Nanobody variants against a bacterial glutaredoxin

The target is a bacterial glutaredoxin: MQDEVRSRIDELIKNNRVMVFMKGNKVFPSCGFSAQVVQILKHHGAEFETFNVLSDPDVRAGIKEYSDWPTIPQVYVDGEFVGGCDIVTDMHNSGELQKVLVVES

The starting nanobody (VHH), numbered sequentially along its chain, is: QLQLVESGGGLVQAGGSLRLSCTASGSTVLMGWFRQGPGKEREFVATIDSSGGAMYYVDSVKGRFTISRDNAKNTLYLQMNSLKSEDTAVYYCAAVLPDSDNDVYWGKGTRVTVSS

Modelled complex:
């Protein structure tokens, strides 16, 4: 991954407390897995930002290397990789996701 | 393979109304309408989730267009009121399958022409 691409990914993750790399956008996700992650985050009332990897092939490839995770979507909270669709769904169903999303005031 | 068939397009005078329909050959987790005007890229118009409770619209159509769905018929609707010339476009139905990495499925489109 080129240094420029890594820097762009770093900036997105640092500047947005909850950051999602996905197919499509927050309004109309472009695959079922991305749609499910967005729906779960909306259910929790989370503020989150999204990046459509279909618009940038370098970021699409780079984000998989960045997390060492082979699939899209990918969710980051407070700069840390949380997981993809399956992990986020499991955490949602167990109640663990709410603990990760809680904002200390 | 999911198939999407749009209908209801046509020629209408400004201020008029049209109702678009899109029938899907199977279940979807998300459906929406996009449009492509002359010389423009395809743009988002409206979306509705499978529950029918969450609906989103592009600002330019808010208050004029209403999206709805009938899950028993796998059919998506777009009621378009107070039509303007800038609404002239080919309108496409879009759908996303549940639990898939597949890209969005697109219909063939239905043409809407709004005359002044």
């Amino acid at each position: 991954m080129q240094d420029e691409v890594r820097s762009r990914i770093d900036e997105l993750i640092k500047n947005n407390r909850v950051m999602v790399f996905m197919k499509g956008n927050k309004v109309f996700p472009s695959c079922g897995f991305s749609a499910q992650v967005v729906q779960i985050l909306k259910h929790h009332g989370a503020e989150f930002e999204t990046f459509n990897v279909l618009s940038d092939p370098d970021v699409r490839a780079g984000i998989k290397e960045y997390s060492d995770w082979p699939t899209i979507p990918q969710v980051y909270v407070d700069g840390e990789f949380v997981g993809g669709c399956d992990i986020v769904t499991d955490m949602h169903n167990s109640g663990e996701l709410q603990k990760v999303l809680v904002v200390e005031s | 393979q999911l198939q999407l068939v749009e209908s209801g397009g046509g020629l209408v005078q400004a201020g008029g109304s049209l109702r678009l329909s899109c029938t899907a050959s199977g279940s979807t987790v998300l459906m929406g309408w996009f449009r492509q005007g002359p010389g423009k890229e395809r743009e988002f118009v409206a979306t509705i989730d499978s529950s029918g409770g969450a609906m989103y619209y592009v600002d330019s159509v808010k208050g004029r267009f209403t999206i709805s769905r009938d899950n028993a018929k796998n059919t998506l609707y777009l009621q378009m009121n107070s039509l303007k010339s800038e609404d002239t476009a080919v309108y496409y139905c879009a759908a996303v399958l549940p639990d898939s990495d597949n890209d969005v499925y697109w219909g063939k489109g239905t043409r809407v022409t709004v005359s002044s």

None of these binders has been made or assayed, and every structure and outcome is a prediction.

Variant 1. The change p.Asp99Glu lengthens an acidic binder side chain by one carbon. The template, meaning the best design so far, is at this point the starting nanobody, which has no reliable placement on the target and so no assignable contacts for Asp99. Computed binding goes down. The variant cannot be placed reliably either, leaving the cause unknown, and the template stays.

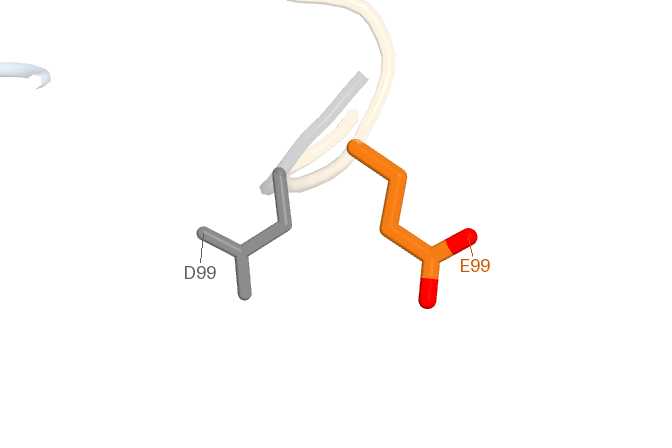
The p.Asp99Glu site with the template laid onto the variant's pose, old side chain gray and new orange; target residues, blue in close-ups, are too distant to appear here. These views use one predicted model apiece and draw its polar contacts as dashes; the text counts only contacts that most of the models share.

Variant 2. In p.Leu30Met/p.Thr47Tyr, a branched hydrophobic side chain becomes a flexible one and a small polar side chain becomes a large aromatic. Neither old residue has a dependable target partner. The variant is less likely to bind, by the model, and is set aside. Its position remains uncertain, and the effects of the two changes cannot be separated.

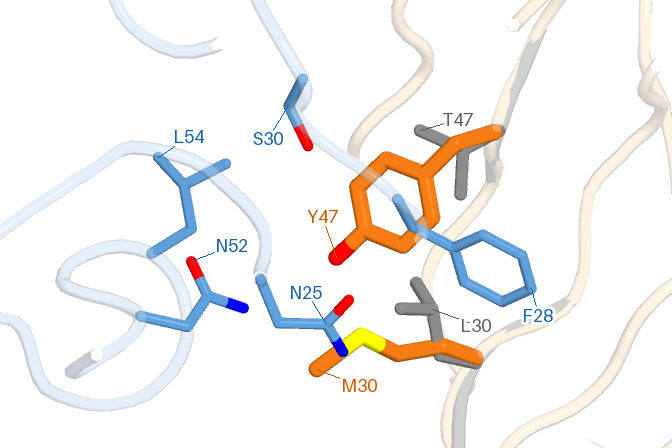
The p.Leu30Met/p.Thr47Tyr changes, template overlaid on the variant's pose, with target Asn25, Phe28, Ser30, Asn52 and Leu54.

Variant 3. With p.Val104Asp, a negative charge replaces a small hydrophobic side chain whose contacts in the template are undefined. Computed binding goes down, so valine stays. No trustworthy complex emerges. A carboxylate would be costly to bury, but there are no contacts to support that explanation.

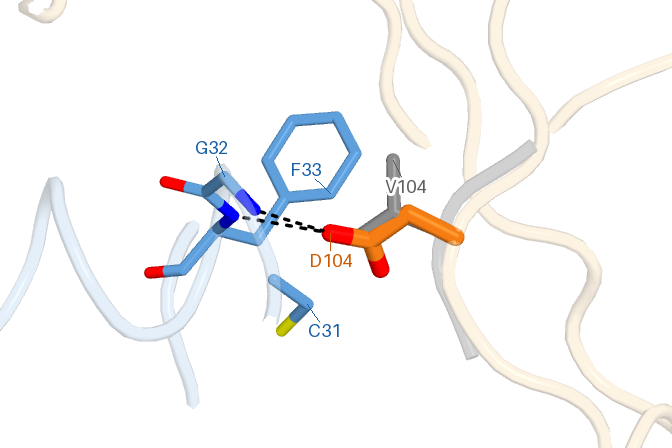
The p.Val104Asp change, template overlaid on the variant's pose, with target Cys31, Gly32 and Phe33.

Variant 4. The change p.Val29Phe puts an aromatic ring in place of another valine with no assignable contacts. By the model, this variant is more likely to bind. The nanobody now takes a defined position, with Phe29 lying against Ala35, Gln36 and Gln39 on a target helix. The ring probably covers the alanine methyl and the glutamine carbon chains better than the shorter valine can. This variant becomes the template.

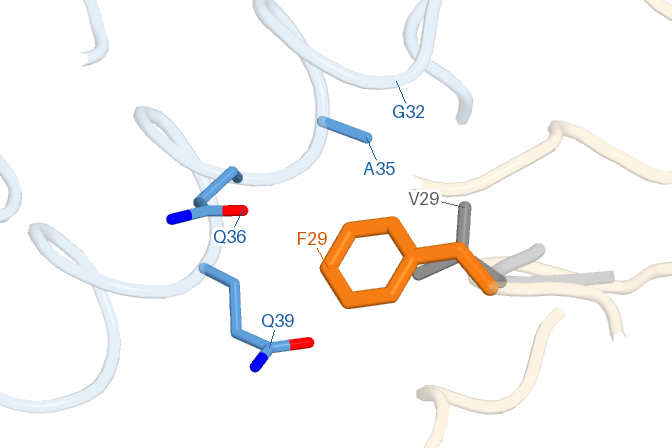
The p.Val29Phe change beside target Gly32, Ala35, Gln36 and Gln39.

Variant 5. Binder Val96 rests against target Phe28 and Cys31, and p.Val96Thr exchanges one of its methyl groups for a hydroxyl. Computed binding goes down sharply, and the change is not kept. The complex is no longer well defined. Since the two side chains have nearly the same shape, added polarity beside a hydrophobic patch is the likely cost in this template.

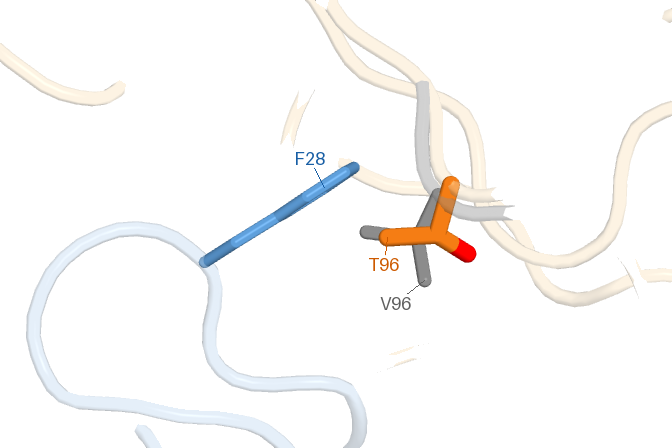
The p.Val96Thr change, template overlaid on the variant's pose, with target Phe28.

Variant 6. The pair p.Thr47Asp/p.Ala94Ile alters two small binder residues that both contact target Phe28. The result is far less likely to bind, by the model, and has no reliable placement. A charge next to the ring could be unfavorable, and isoleucine could crowd the space the ring occupies. Either or both may be responsible, and neither is retained.

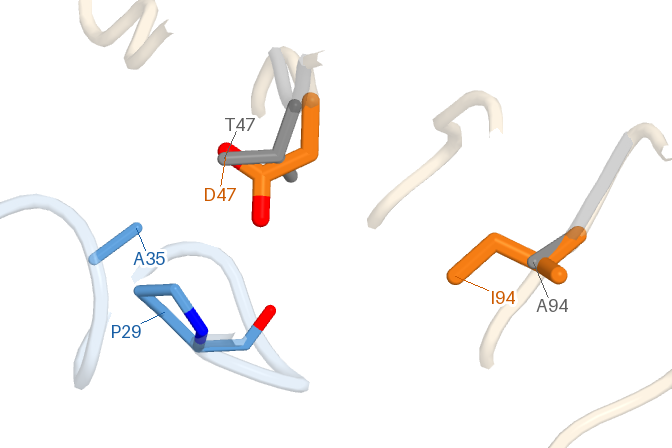
The p.Thr47Asp/p.Ala94Ile changes, template overlaid on the variant's pose, with target Pro29 and Ala35.

Variant 7. The change p.Asp49Ser removes the charge from a binder residue that only grazes target Gln39. Computed binding goes down, and the nanobody's position becomes uncertain. Aspartate may offer the glutamine amide a better polar partner, although so faint a contact explains little. Asp49 stays.

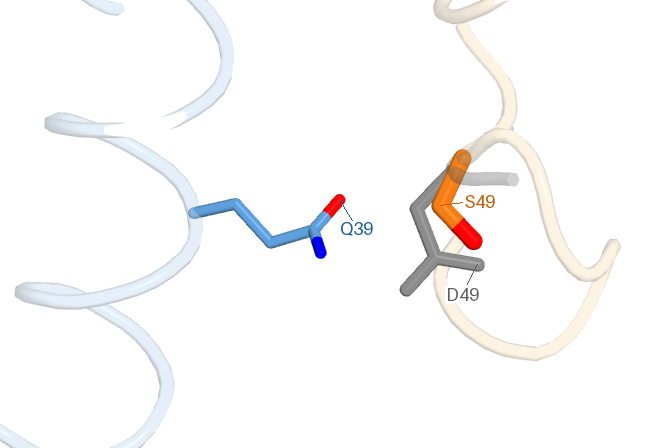
The p.Asp49Ser change beside target Gln39.

Variant 8. In p.Ser100Phe, a bulky ring replaces a binder serine whose backbone hydrogen-bonds to the backbone of target Gly32 and Phe33. The model rates the variant much less likely to bind and finds no dependable arrangement for it. Those bonds need no particular side chain, but they do require a close approach, which phenylalanine probably obstructs. The template keeps serine.

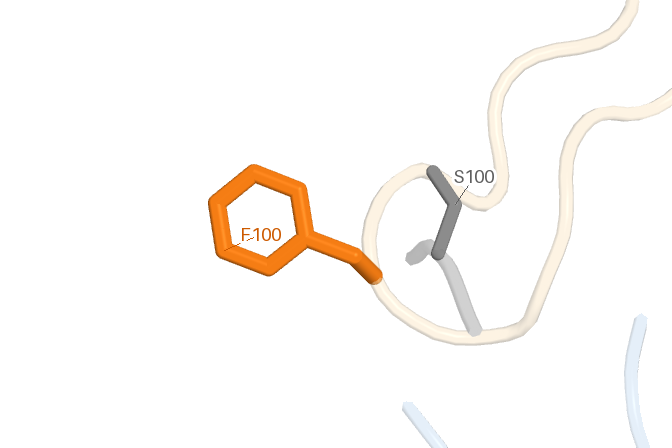
The p.Ser100Phe change, template overlaid on the variant's pose, with no target residue near enough to draw.

Variant 9. The changes p.Phe29Asn/p.Ser50Leu replace the ring lying on target Ala35, Gln36 and Gln39 with a small amide, and enlarge a serine that has no consistent target contact. Computed binding goes down steeply, the defined pose is lost, and both changes are dropped. Removal of the ring is a plausible cause given variant 4, although Leu50 may contribute.

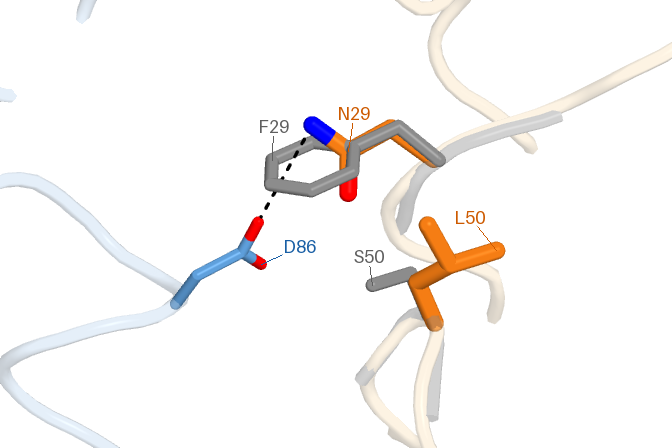
The p.Phe29Asn/p.Ser50Leu changes, template overlaid on the variant's pose, with target Asp86.

Variant 10. This variant carries p.Met31Leu/p.Val104Trp. In the template, binder Met31 just brushes target Phe28, while Val104 sits against target Phe28 and Ser30. The pair leaves the nanobody far less likely to bind, by the model, and is not kept. No new contacts can be trusted. Tryptophan may be too large for the valine's space, but a branched residue at binder position 31 could also disturb the fit.

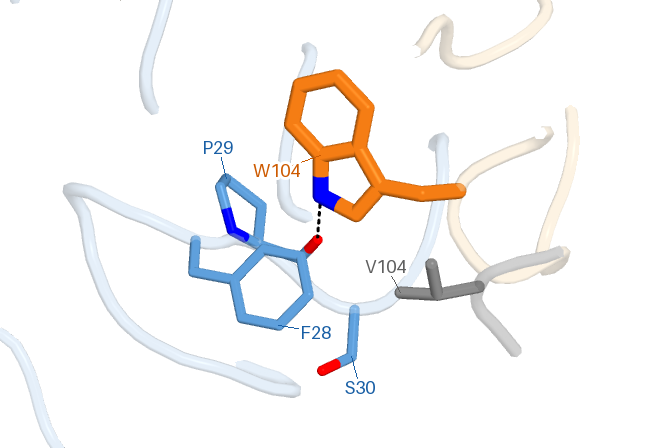
The p.Val104Trp change beside target Phe28, Pro29 and Ser30.

Variant 11. With p.Leu97Thr/p.Asp101Ser, two binder loop residues become small hydroxyl-bearing ones. Leu97 makes only marginal contact with target Gly32, whereas Asp101 forms a salt bridge with target Lys23 and leans on Phe33. Computed binding goes down, and the template stands. The variant's placement is unsure. Serine cannot supply the charge pairing, which suggests a cause, though that change is not tested alone.

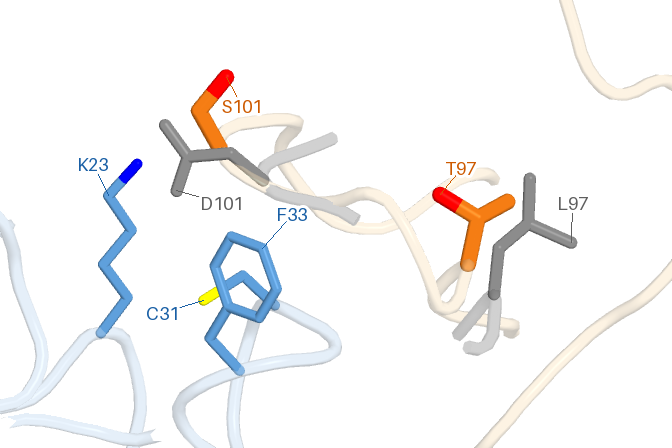
The p.Leu97Thr/p.Asp101Ser changes with target Lys23, Cys31 and Phe33.

Variant 12. The change p.Asn102Asp turns an amide into a carboxylate of similar size, at a binder position in light contact with target Ser30 and Cys31. Computed binding goes up by a large margin. Asp102 touches the same residues just as lightly, and binder Val96 loses its contact with target Phe28, so the contacts do not explain the gain. The charge might suit the nearby start of a target helix, where backbone NH groups often favor anions. Asp102 joins Phe29 in the template.

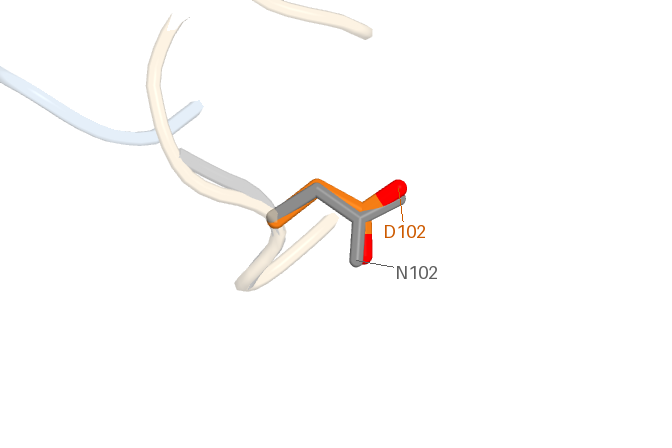
The p.Asn102Asp change, with no target residue near enough to draw.

Variant 13. In p.Thr47Leu/p.Asp49Glu, both binder side chains grow: Thr47, which lies against target Phe28, and Asp49, which skims target Gln39. By the model, the variant is much less likely to bind, and it is discarded. It has no settled position on the target. Leucine is chemically suited to a ring and glutamate keeps the charge, so size or shape at one or both sites is the likelier problem.

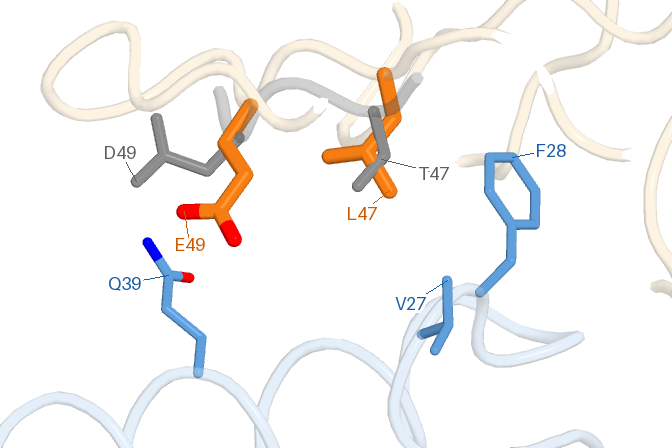
The p.Thr47Leu/p.Asp49Glu changes with target Val27, Phe28 and Gln39.

Variant 14. The pair p.Met31Asp/p.Asp101Met adds a charge where binder Met31 lightly meets target Phe28, and removes one where Asp101 pairs with target Lys23 and contacts Phe33. Computed binding goes far down, leaving the template as it is. The model cannot place this variant with confidence. As in variant 11, loss of the salt bridge is a reasonable suspect, here confounded by a new carboxylate near a hydrophobic ring.

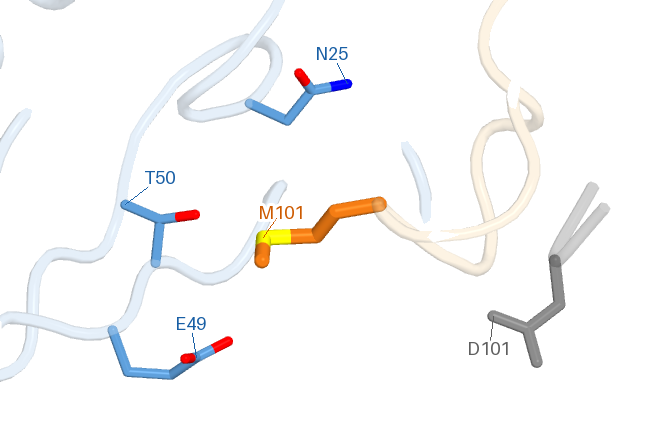
The p.Asp101Met change, template overlaid on the variant's pose, with target Asn25, Glu49 and Thr50.

Variant 15. The changes p.Thr47Val/p.Tyr56Trp act on binder residues that contact target Phe28 and Val27, respectively. This variant is less likely to bind, by the model, and is not carried forward. Val47 still meets Phe28, but Trp56 has no consistent target partner. The lost contact with Val27 may account for the decline, although a role for the threonine hydroxyl is not excluded.

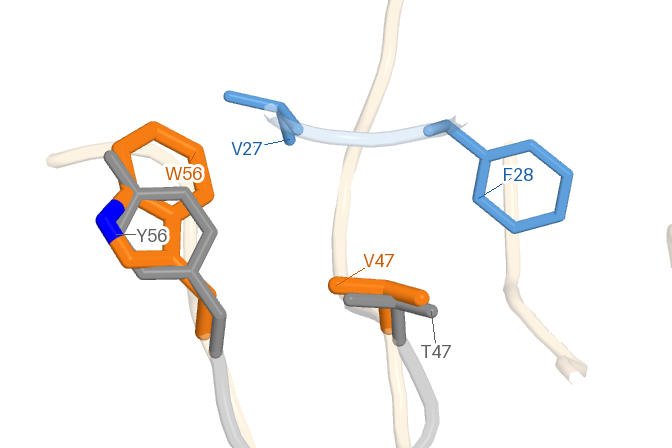
The p.Thr47Val/p.Tyr56Trp changes with target Val27 and Phe28.

Variant 16. In p.Val96Thr/p.Leu97Arg, two adjacent hydrophobic binder residues become polar. Val96 now contacts target Cys31 and Gly32, and Leu97 only just reaches Gly32. Computed binding goes up, and both changes enter the template. Thr96 rests on Cys31, while Arg97 remains at the fringe of Gly32. Elsewhere, binder Asp49 settles against target Gln39, and binder Ser50 gains hydrogen bonds to that glutamine, including through backbone, which suggests a small shift in seating. Threonine may be tolerated here, unlike in variant 5, because position 96 no longer lies against target Phe28. The templates differ, however, so the gain cannot be assigned to Arg97 alone.

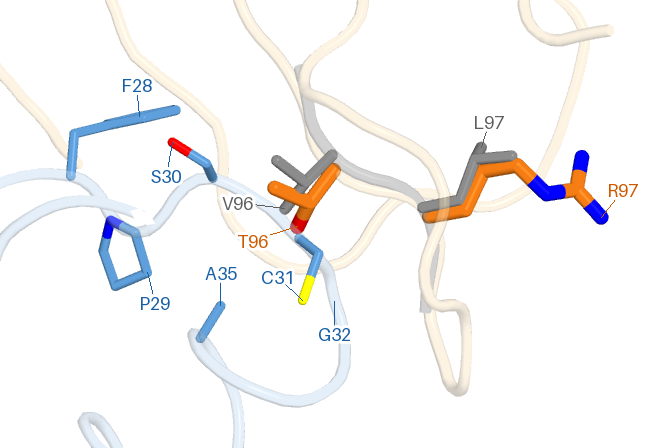
The p.Val96Thr/p.Leu97Arg changes with target Phe28, Pro29, Ser30, Cys31, Gly32 and Ala35.

Variant 17. The change p.Asp103Tyr substitutes a large aromatic for a binder aspartate in glancing contact with target Ser30. The model finds the variant far less likely to bind and gives it no reliable pose. That slight contact does not explain so large a loss; the aspartate may help shape the binder loop or contribute useful charge. Asp103 stays.

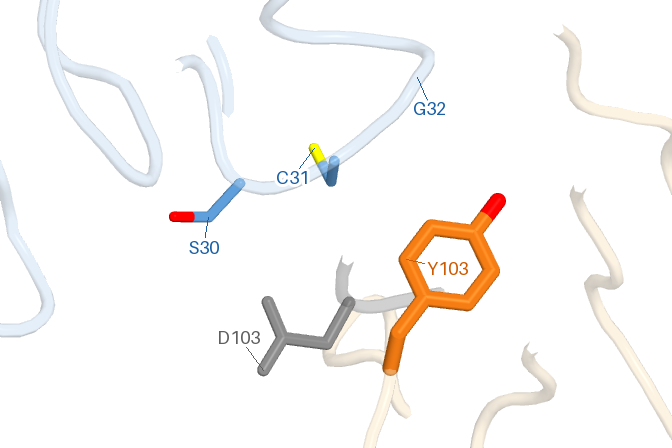
The p.Asp103Tyr change beside target Ser30, Cys31 and Gly32.

The best design overall is variant 16, which carries p.Val29Phe/p.Val96Thr/p.Leu97Arg/p.Asn102Asp. By the model, it is far more likely to bind than the starting nanobody, and its interface is predicted with confidence.

Its sequence is: QLQLVESGGGLVQAGGSLRLSCTASGSTFLMGWFRQGPGKEREFVATIDSSGGAMYYVDSVKGRFTISRDNAKNTLYLQMNSLKSEDTAVYYCAATRPDSDDDVYWGKGTRVTVSS

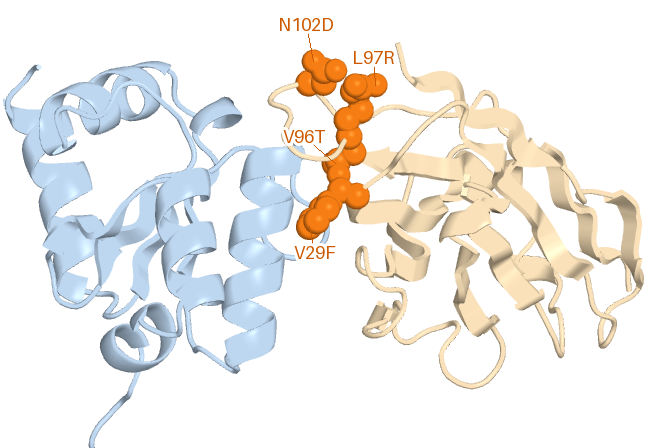
The whole final complex, target pale blue and binder pale orange, with side chains that differ from the start shown as orange spheres.

The predictions favor a binder that surrounds the target loop at Val27 and Phe28 with uncharged, closely fitting side chains. Binder Leu30, Phe34, Thr47, Ala94 and Val104 gather around target Phe28, while the rings of binder Phe44 and Tyr56 cover target Val27. On the adjoining target helix, Ala35, Gln36 and Gln39 favor the broad ring of phenylalanine at binder position 29, with the short polar Asp49 and Ser50 also meeting Gln39.

In the binder's long loop, the predictions favor compact and acidic residues. Ser100 and Val104 make backbone hydrogen bonds to the target stretch from Ser30 to Phe33, and Asp101 pairs with target Lys23. Aspartate is also preferred over asparagine at 102 and over tyrosine at 103, for reasons the contacts leave open. Thr96, against target Cys31, is supported only in company with Arg97 and Asp102.

The same predictions argue against bulky aromatics at binder positions 100 and 103, serine at 49 and an acid at 104. With less certainty, because the changes come in pairs, they also discourage enlarging residues 47, 56, 94 or 104, putting other acids beside target Phe28, and removing the charge of binder Asp101.